# Tuning a nanobody against a bacterial endonuclease domain-containing protein

Target sequence: MPERLTPLARRLRREATHAERKVWNMLRERPLGFKFRRQQPVEGHIAEFACSEVKLIIEVDGGQHFENAEDDARTLKLEAAGRTVIRFWNIDVHEAMDGVYDQVADALRALQHVQQPPHPEDGFQE

Starting nanobody (VHH): QVQLVESGGGLVQAGGSLRLSCAASGSISRISFAGWYRQAPGKQRELVAAILSNGNIYYADSVKGRFTLSRDNAKNTVYLQMNSLKPEDTAVYYCNVLSYGVYWGQGTQVTVSS

Backbone model:
Amino acid sequence: MPERLTPLARRLRREATHAERKVWNMLRERPLGFKFRRQQPVEGHIAEFACSEVKLIIEVDGGQHFENAEDDARTLKLEAAGRTVIRFWNIDVHEAMDGVYDQVADALRALQHVQQPPHPEDGFQE
Amino acid sequence: QVQLVESGGGLVQAGGSLRLSCAASGSISRISFAGWYRQAPGKQRELVAAILSNGNIYYADSVKGRFTLSRDNAKNTVYLQMNSLKPEDTAVYYCNVLSYGVYWGQGTQVTVSS
Repeated sequence: MPERLTPLARRLRREATHAERKVWNMLRERPLGFKFRRQQPVEGHIAEFACSEVKLIIEVDGGQHFENAEDDARTLKLEAAGRTVIRFWNIDVHEAMDGVYDQVADALRALQHVQQPPHPEDGFQE
Repeated sequence: QVQLVESGGGLVQAGGSLRLSCAASGSISRISFAGWYRQAPGKQRELVAAILSNGNIYYADSVKGRFTLSRDNAKNTVYLQMNSLKPEDTAVYYCNVLSYGVYWGQGTQVTVSS
């Protein structure tokens, strides 16, 4: 049985794959020293990009969905497991990649801080 | 699609208070990250405060003890209460929300006069 994609579906897959490559090319250089893995199993799901050190998941989305109830349910499960999920639209990756880098760097800095709970004896430390 | 509406900025005397609001409209199911950034003239944009999906809150050292970040999930709104304001807090403040996508507000000016 041949598997056929419409011409539009094939184009959208190529554009999504290209955006994923752009993001990976940035992430593999270890922004702020953090290591990312591709296609990482996380709590019964496959994360496109994951940094386990700060429990960050990054995903790139084509942006054609009106309601993303299934994506919302997936995000809720990952967040319940202690993960932070950041999503970028393909268009932002293609047209505003510097902004994507800045967002990832800002998230890593924030998550690094919140992964260092206060010293129990002091009660007021970072 | 989500739109962010910022409000609450303005001119205030040193030692005063302001409360910034960032209301998210549209279909927003869960906030993974909500934060306030600021950029003063001639300086780089910096993260001021953020709240994460696990409930943890980050504050920059320069604002700890003076600023309080809070969230009203029923209104899809994030607040930044800014007390004991200093001239060094003068900047354009930007709201950033990560939910399904990445959203930025247009910015609101905060000016603290000495």

The site on this endonuclease domain-containing protein combines a strand, running from target Thr84 to Trp89, with neighbouring helices that carry Glu79 and the stretch from Asp106 to Val114. The starting binder reaches it with all three CDRs and part of the framework. Numbering is sequential along each chain, rather than by an antibody scheme. All structures and outcomes here are model predictions, untested by experiment.

## Round 1: Y100L

The predicted grip of the Y100L variant neither tightens nor loosens. In CDR3, Tyr100 lies against target Arg87 and Trp89. Leucine keeps Arg87 but trades Trp89 for target Phe66 as the binder shifts position. The aromatic ring seems dispensable here, but removing it gains nothing, so the starting design remains the parent sequence.

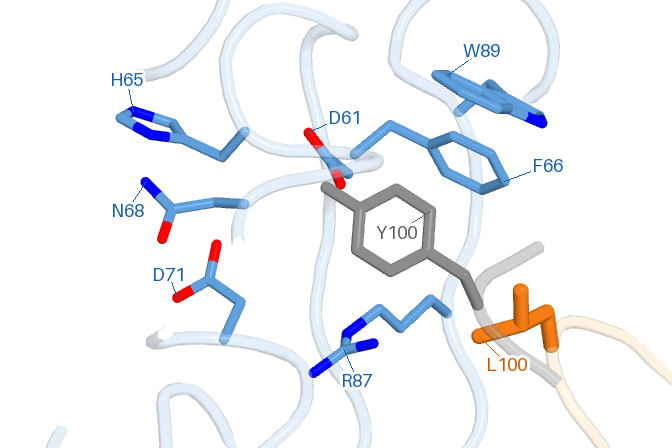
Y100L, with the old side chain in gray, the new one in orange, and target residues including Phe66, Arg87 and Trp89 in blue. The close-ups each come from a single predicted structure, whose polar contacts are dashed; the text follows the consensus of the predictions, so the two can differ.

## Round 2: V102I

Next to the parent sequence, the V102I variant is predicted to bind better. Valine at this CDR3 position reaches only target Phe88, whereas isoleucine also meets Gly99, Val100 and Gln103 on a target helix. The extra carbon probably fills space between strand and helix. The pose shifts too, bringing binder Phe33 against target Asp106 and Ala107 and costing binder Ser32 its hydrogen bonds. V102I is carried forward.

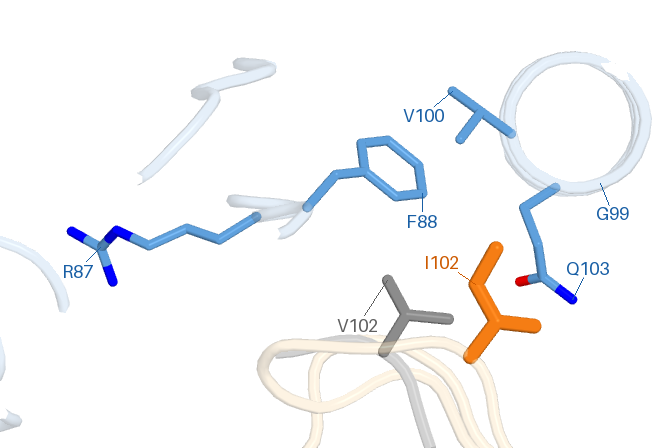
V102I beside target Phe88, Gly99, Val100 and Gln103.

## Round 3: Y59A

Introducing Y59A leaves the computed affinity about the same. Neither tyrosine nor alanine at this CDR2 position makes lasting contact with the target, which fits the lack of effect. The replacement is not kept.

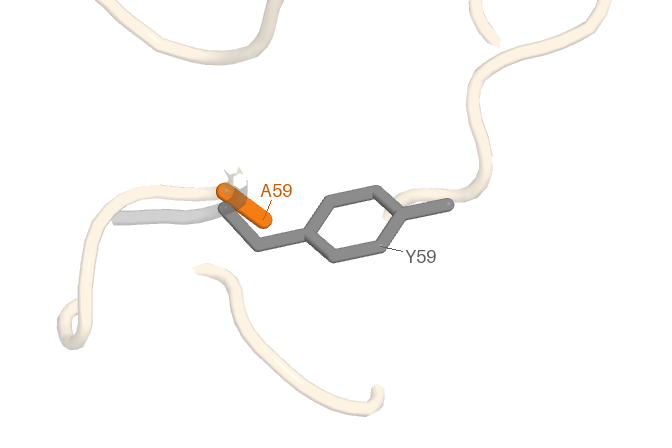
Y59A, with no target residue near enough to draw.

## Round 4: R30N/L98Q

In this binder, R30N/L98Q sharply reduces predicted binding. In the parent sequence, CDR1 Arg30 forms a salt bridge with target Glu79 and leans on Thr75 and Leu76, while CDR3 Leu98 covers target Ile86 and Phe88. The variant cannot be placed reliably on the target. Losing the charge pair could hurt, as could putting a polar amide on a hydrophobic patch, but the two effects cannot be separated. Both replacements are dropped.

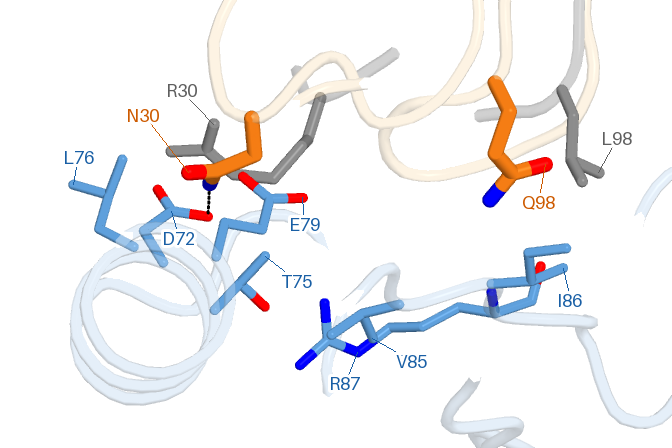
R30N/L98Q with target Thr75, Leu76, Glu79 and Ile86.

## Round 5: S29Y/S32L

For S29Y/S32L, the model expects binding to hold. Both positions are in CDR1. Ser29 has no stable partner, and tyrosine only grazes target Phe66 and Glu67. Leu32 keeps serine's contact with target Ile86 and adds Arg87. The added bulk brings no net benefit, and the parent sequence stays.

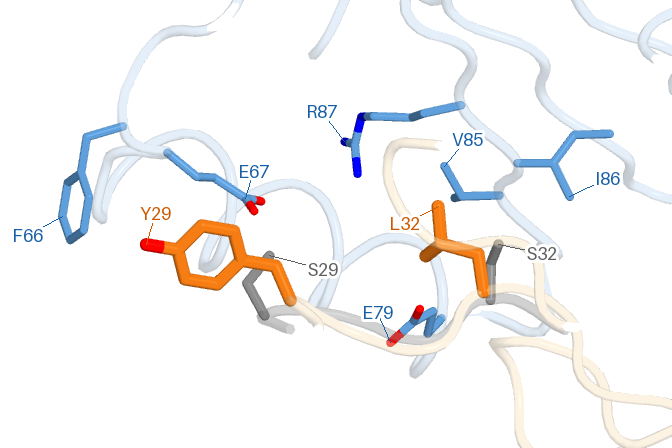
S29Y/S32L with target Phe66, Glu67, Ile86 and Arg87.

## Round 6: S32T/G101R

Following S32T/G101R, this binder is expected to bind about as tightly as the parent sequence. Thr32 adds target Val85 to the Ile86 contact. In CDR3, Gly101 hardly reaches the target, whereas arginine lies along target Trp89 and Ile91 and forms a salt bridge with Asp92.

Meanwhile, binder Phe33 leaves target Asp106 and Ala107, and binder Tyr100 loses a hydrogen bond to target Arg87. Gains and losses may cancel, and neither replacement is kept.

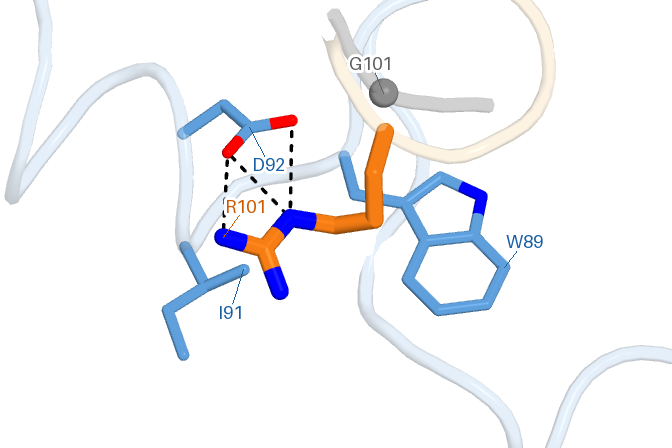
G101R beside target Trp89, Ile91 and Asp92.

## Round 7: N96H

The modelled grip of the N96H variant is essentially unchanged. Asn96, at the base of CDR3, hydrogen-bonds to target Gln103. Histidine preserves that bond and adds some packing, so it appears to do much the same job. The parent sequence keeps asparagine.

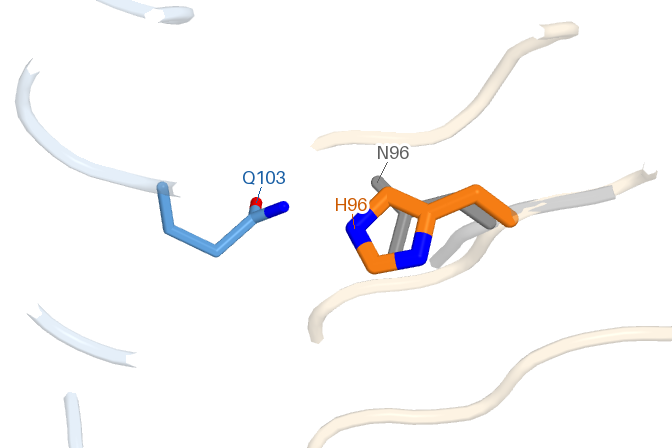
N96H beside target Gln103.

## Round 8: S32M

Compared with the parent sequence, the S32M variant is predicted to bind equally well. Like leucine, methionine extends this CDR1 contact from target Ile86 to Arg87, while binder Tyr100 loses its hydrogen bond to that arginine. More hydrophobic surface here again seems to buy little, and S32M is set aside.

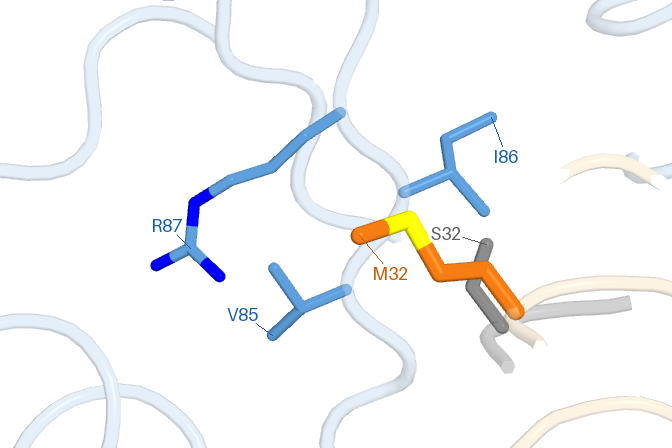
S32M with target Val85, Ile86 and Arg87.

## Round 9: I102L

Introducing I102L decreases the computed affinity. Binder Ile102 touches target Phe88, Gly99, Val100 and Gln103, but leucine retains only Gln103. The side chains are isomers, so the likely cause is shape: branching at the beta carbon seems to fit this recess better than branching further out. Ile102 stays.

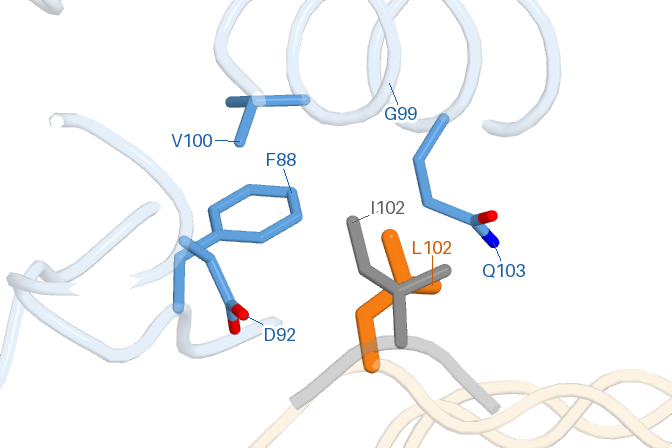
I102L with target Phe88, Gly99, Val100 and Gln103.

## Round 10: S53Y

In this binder, S53Y reduces predicted binding. Ser53 in CDR2 hydrogen-bonds to target Glu79. Tyrosine still touches the glutamate but loses the bond, and neighbouring binder Asn54 loses its own bond to target Thr84. The ring may be too large for this spot, and it is not kept.

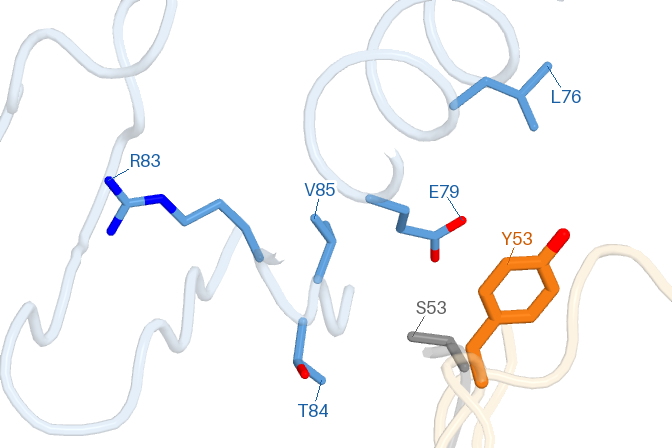
S53Y with target Leu76, Glu79 and Thr84.

## Round 11: S53G

For S53G, the model expects binding to stay level. Glycine also gives up the hydrogen bond to target Glu79, although a new backbone bond between binder Gly101 and target Arg87 may compensate. This suggests that tyrosine's problem is more its bulk than the missing serine bond. The parent sequence keeps Ser53.

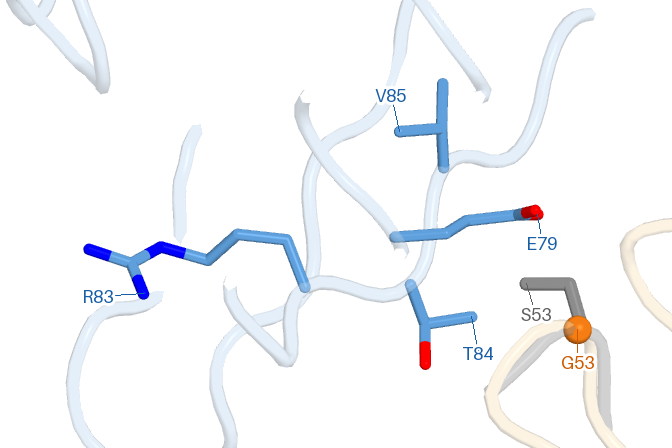
S53G with target Glu79, Arg83, Thr84 and Val85.

## Round 12: N56V/S99N

Following N56V/S99N, the binder is expected to hold the target more tightly. In CDR2, valine rests against target Val114 just as asparagine does, and may be the better match for that nonpolar partner. CDR3 position 99 has no persistent contact as either serine or asparagine. Elsewhere, binder Asp61 gains a hydrogen bond to target His113. Neither replacement can take the credit alone, and both are carried forward.

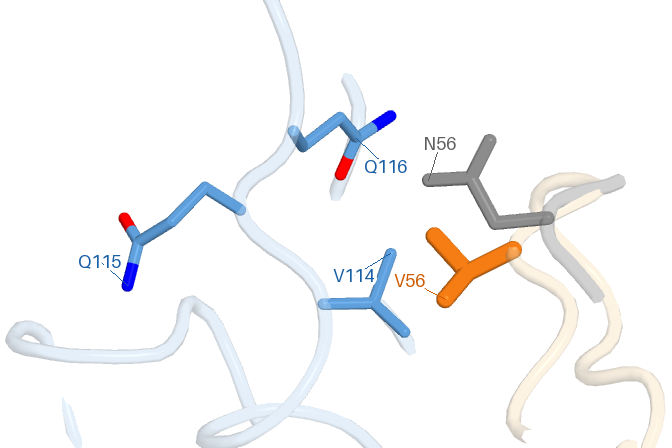
N56V with target Val114, Gln115 and Gln116.

## Round 13: Y58W

The predicted grip of the Y58W variant loosens. Either ring at this CDR2 position lies on target Ala110 and His113. With tryptophan, however, binder Asp61 loses its bond to His113 and binder Ile102 slips off target Gly99. The larger ring may disturb how the binder sits, despite some new contacts elsewhere. Tyr58 stays.

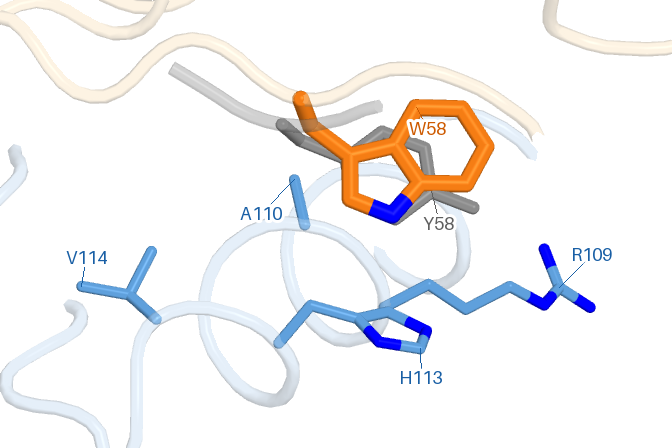
Y58W with target Arg109, Ala110, His113 and Val114.

## Round 14: Y58R

Next to the parent sequence, the Y58R variant is predicted to bind far worse. No dependable bound arrangement emerges, so any explanation is tentative. Arginine removes the ring that covers target Ala110 and His113, and it would bring positive charge near target Arg109. The replacement is discarded.

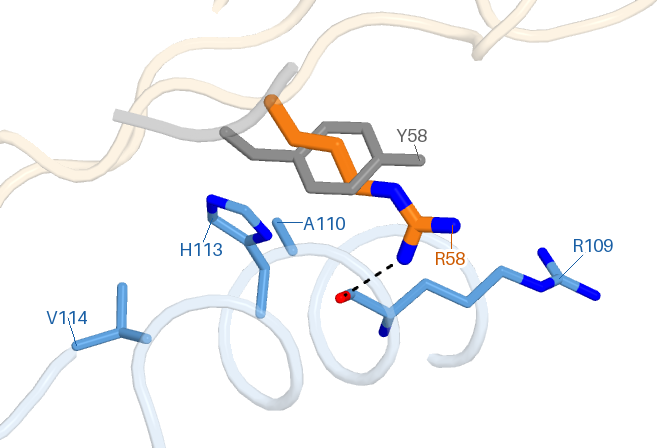
Y58R with target Arg109, Ala110, His113 and Val114.

## Round 15: Y59E

Introducing Y59E increases the computed affinity. Tyrosine and glutamate both merely brush target His113, so direct contacts do not explain the gain. Since alanine is neutral in round 3, a longer-range effect of the charge is more plausible than simple removal of the ring. Y59E joins the parent sequence.

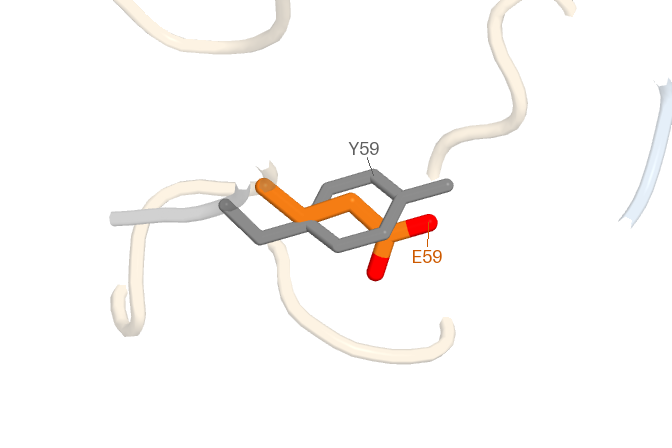
Y59E, with no target residue close enough to be shown.

## Round 16: S32D

In this binder, S32D boosts predicted binding. Aspartate keeps the contact with target Ile86, hydrogen-bonds to the backbone of target Arg87 and forms a salt bridge with its side chain. Variants with leucine, threonine or methionine here bring no gain, which points to charge and hydrogen bonding as the useful features. S32D is carried forward.

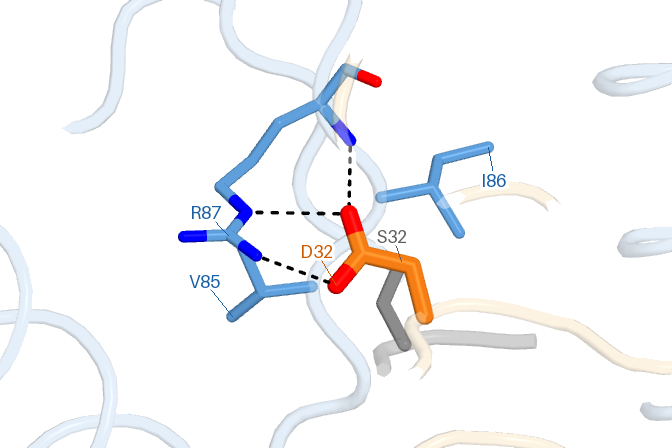
S32D with target Val85, Ile86 and Arg87.

## Round 17: N54E

For N54E, the model expects binding to fall steeply. Asn54 in CDR2 nestles against target Thr84 and hydrogen-bonds to it, whereas the variant has no trustworthy placement. Glutamate is longer, cannot donate a side-chain hydrogen bond and would put negative charge near target Glu79. Any of these could be responsible, and Asn54 stays.

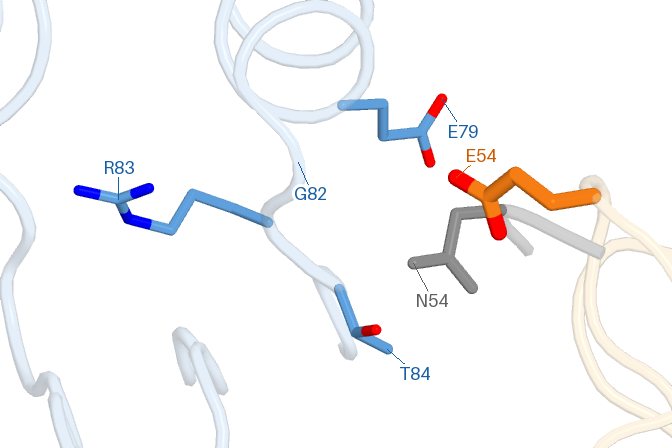
N54E laid onto the parent sequence's pose, with target Glu79, Gly82, Arg83 and Thr84.

## Round 18: V56W

Following V56W, the binder is expected to bind about as tightly as the parent sequence. Val56 now touches target Leu111 and Val114, and tryptophan reaches on to Gln116 and Pro117. In exchange, binder Leu47, Leu52 and Asp61 lose contacts with target Asp106, Ala107 and His113, respectively. That may offset the wider reach, and valine is retained.

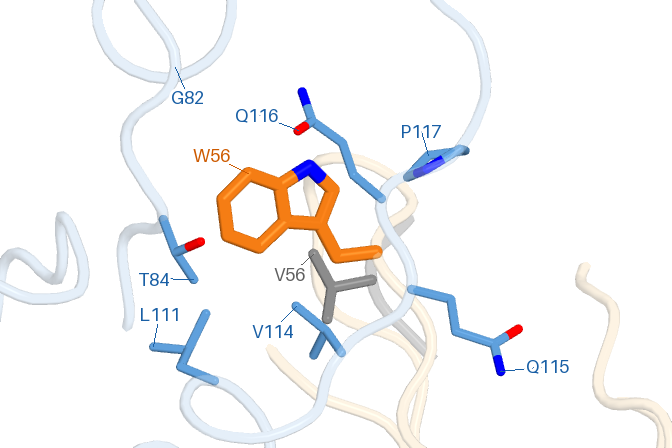
V56W with target Leu111, Val114, Gln116 and Pro117.

## The resulting design

The best design carries S32D/N56V/Y59E/S99N/V102I. It is predicted to bind far better than the starting nanobody, with a confidently modelled interface.

Final sequence: QVQLVESGGGLVQAGGSLRLSCAASGSISRIDFAGWYRQAPGKQRELVAAILSNGVIYEADSVKGRFTLSRDNAKNTVYLQMNSLKPEDTAVYYCNVLNYGIYWGQGTQVTVSS

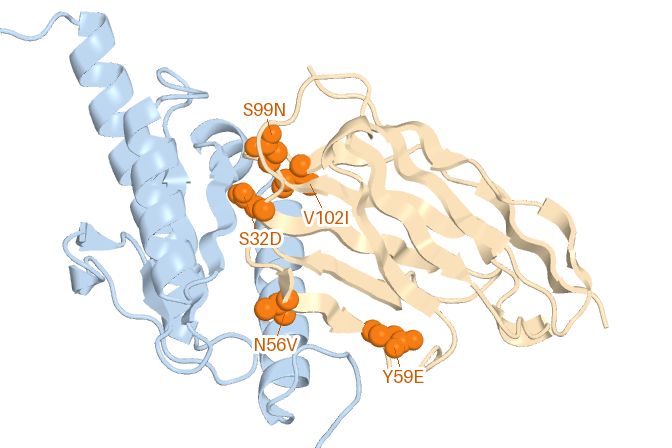
The whole final complex, with the target in pale blue, the binder in pale orange and the side chains that differ from the start as orange spheres.

## What this target wants from a binder

In CDR3, the predictions favor well-fitted hydrophobic side chains. Leu98 covers target Ile86 and Phe88, and Ile102 spans from that phenylalanine to the adjacent helix better than valine or leucine does. Target Arg87 is best met by aspartate at binder position 32, and in the final model it also hydrogen-bonds to binder Asn99 and touches binder Tyr100.

Around target Glu79 and Thr84, the favored binder arrangement is the Arg30 salt bridge, a small residue at 53 and asparagine at 54. The target helix from Ala110 to Val114 suits tyrosine at binder position 58, with valine sufficient at 56. Glutamate is favored at 59, though no contact explains why.

The predictions argue against tyrosine at 53, glutamate at 54, tryptophan or arginine at 58, and the R30N/L98Q pair. Larger side chains at 29, 32, 56 or 101 reach more of the target without improving predicted binding in the variants tried, so matching shape and charge looks more useful than adding bulk.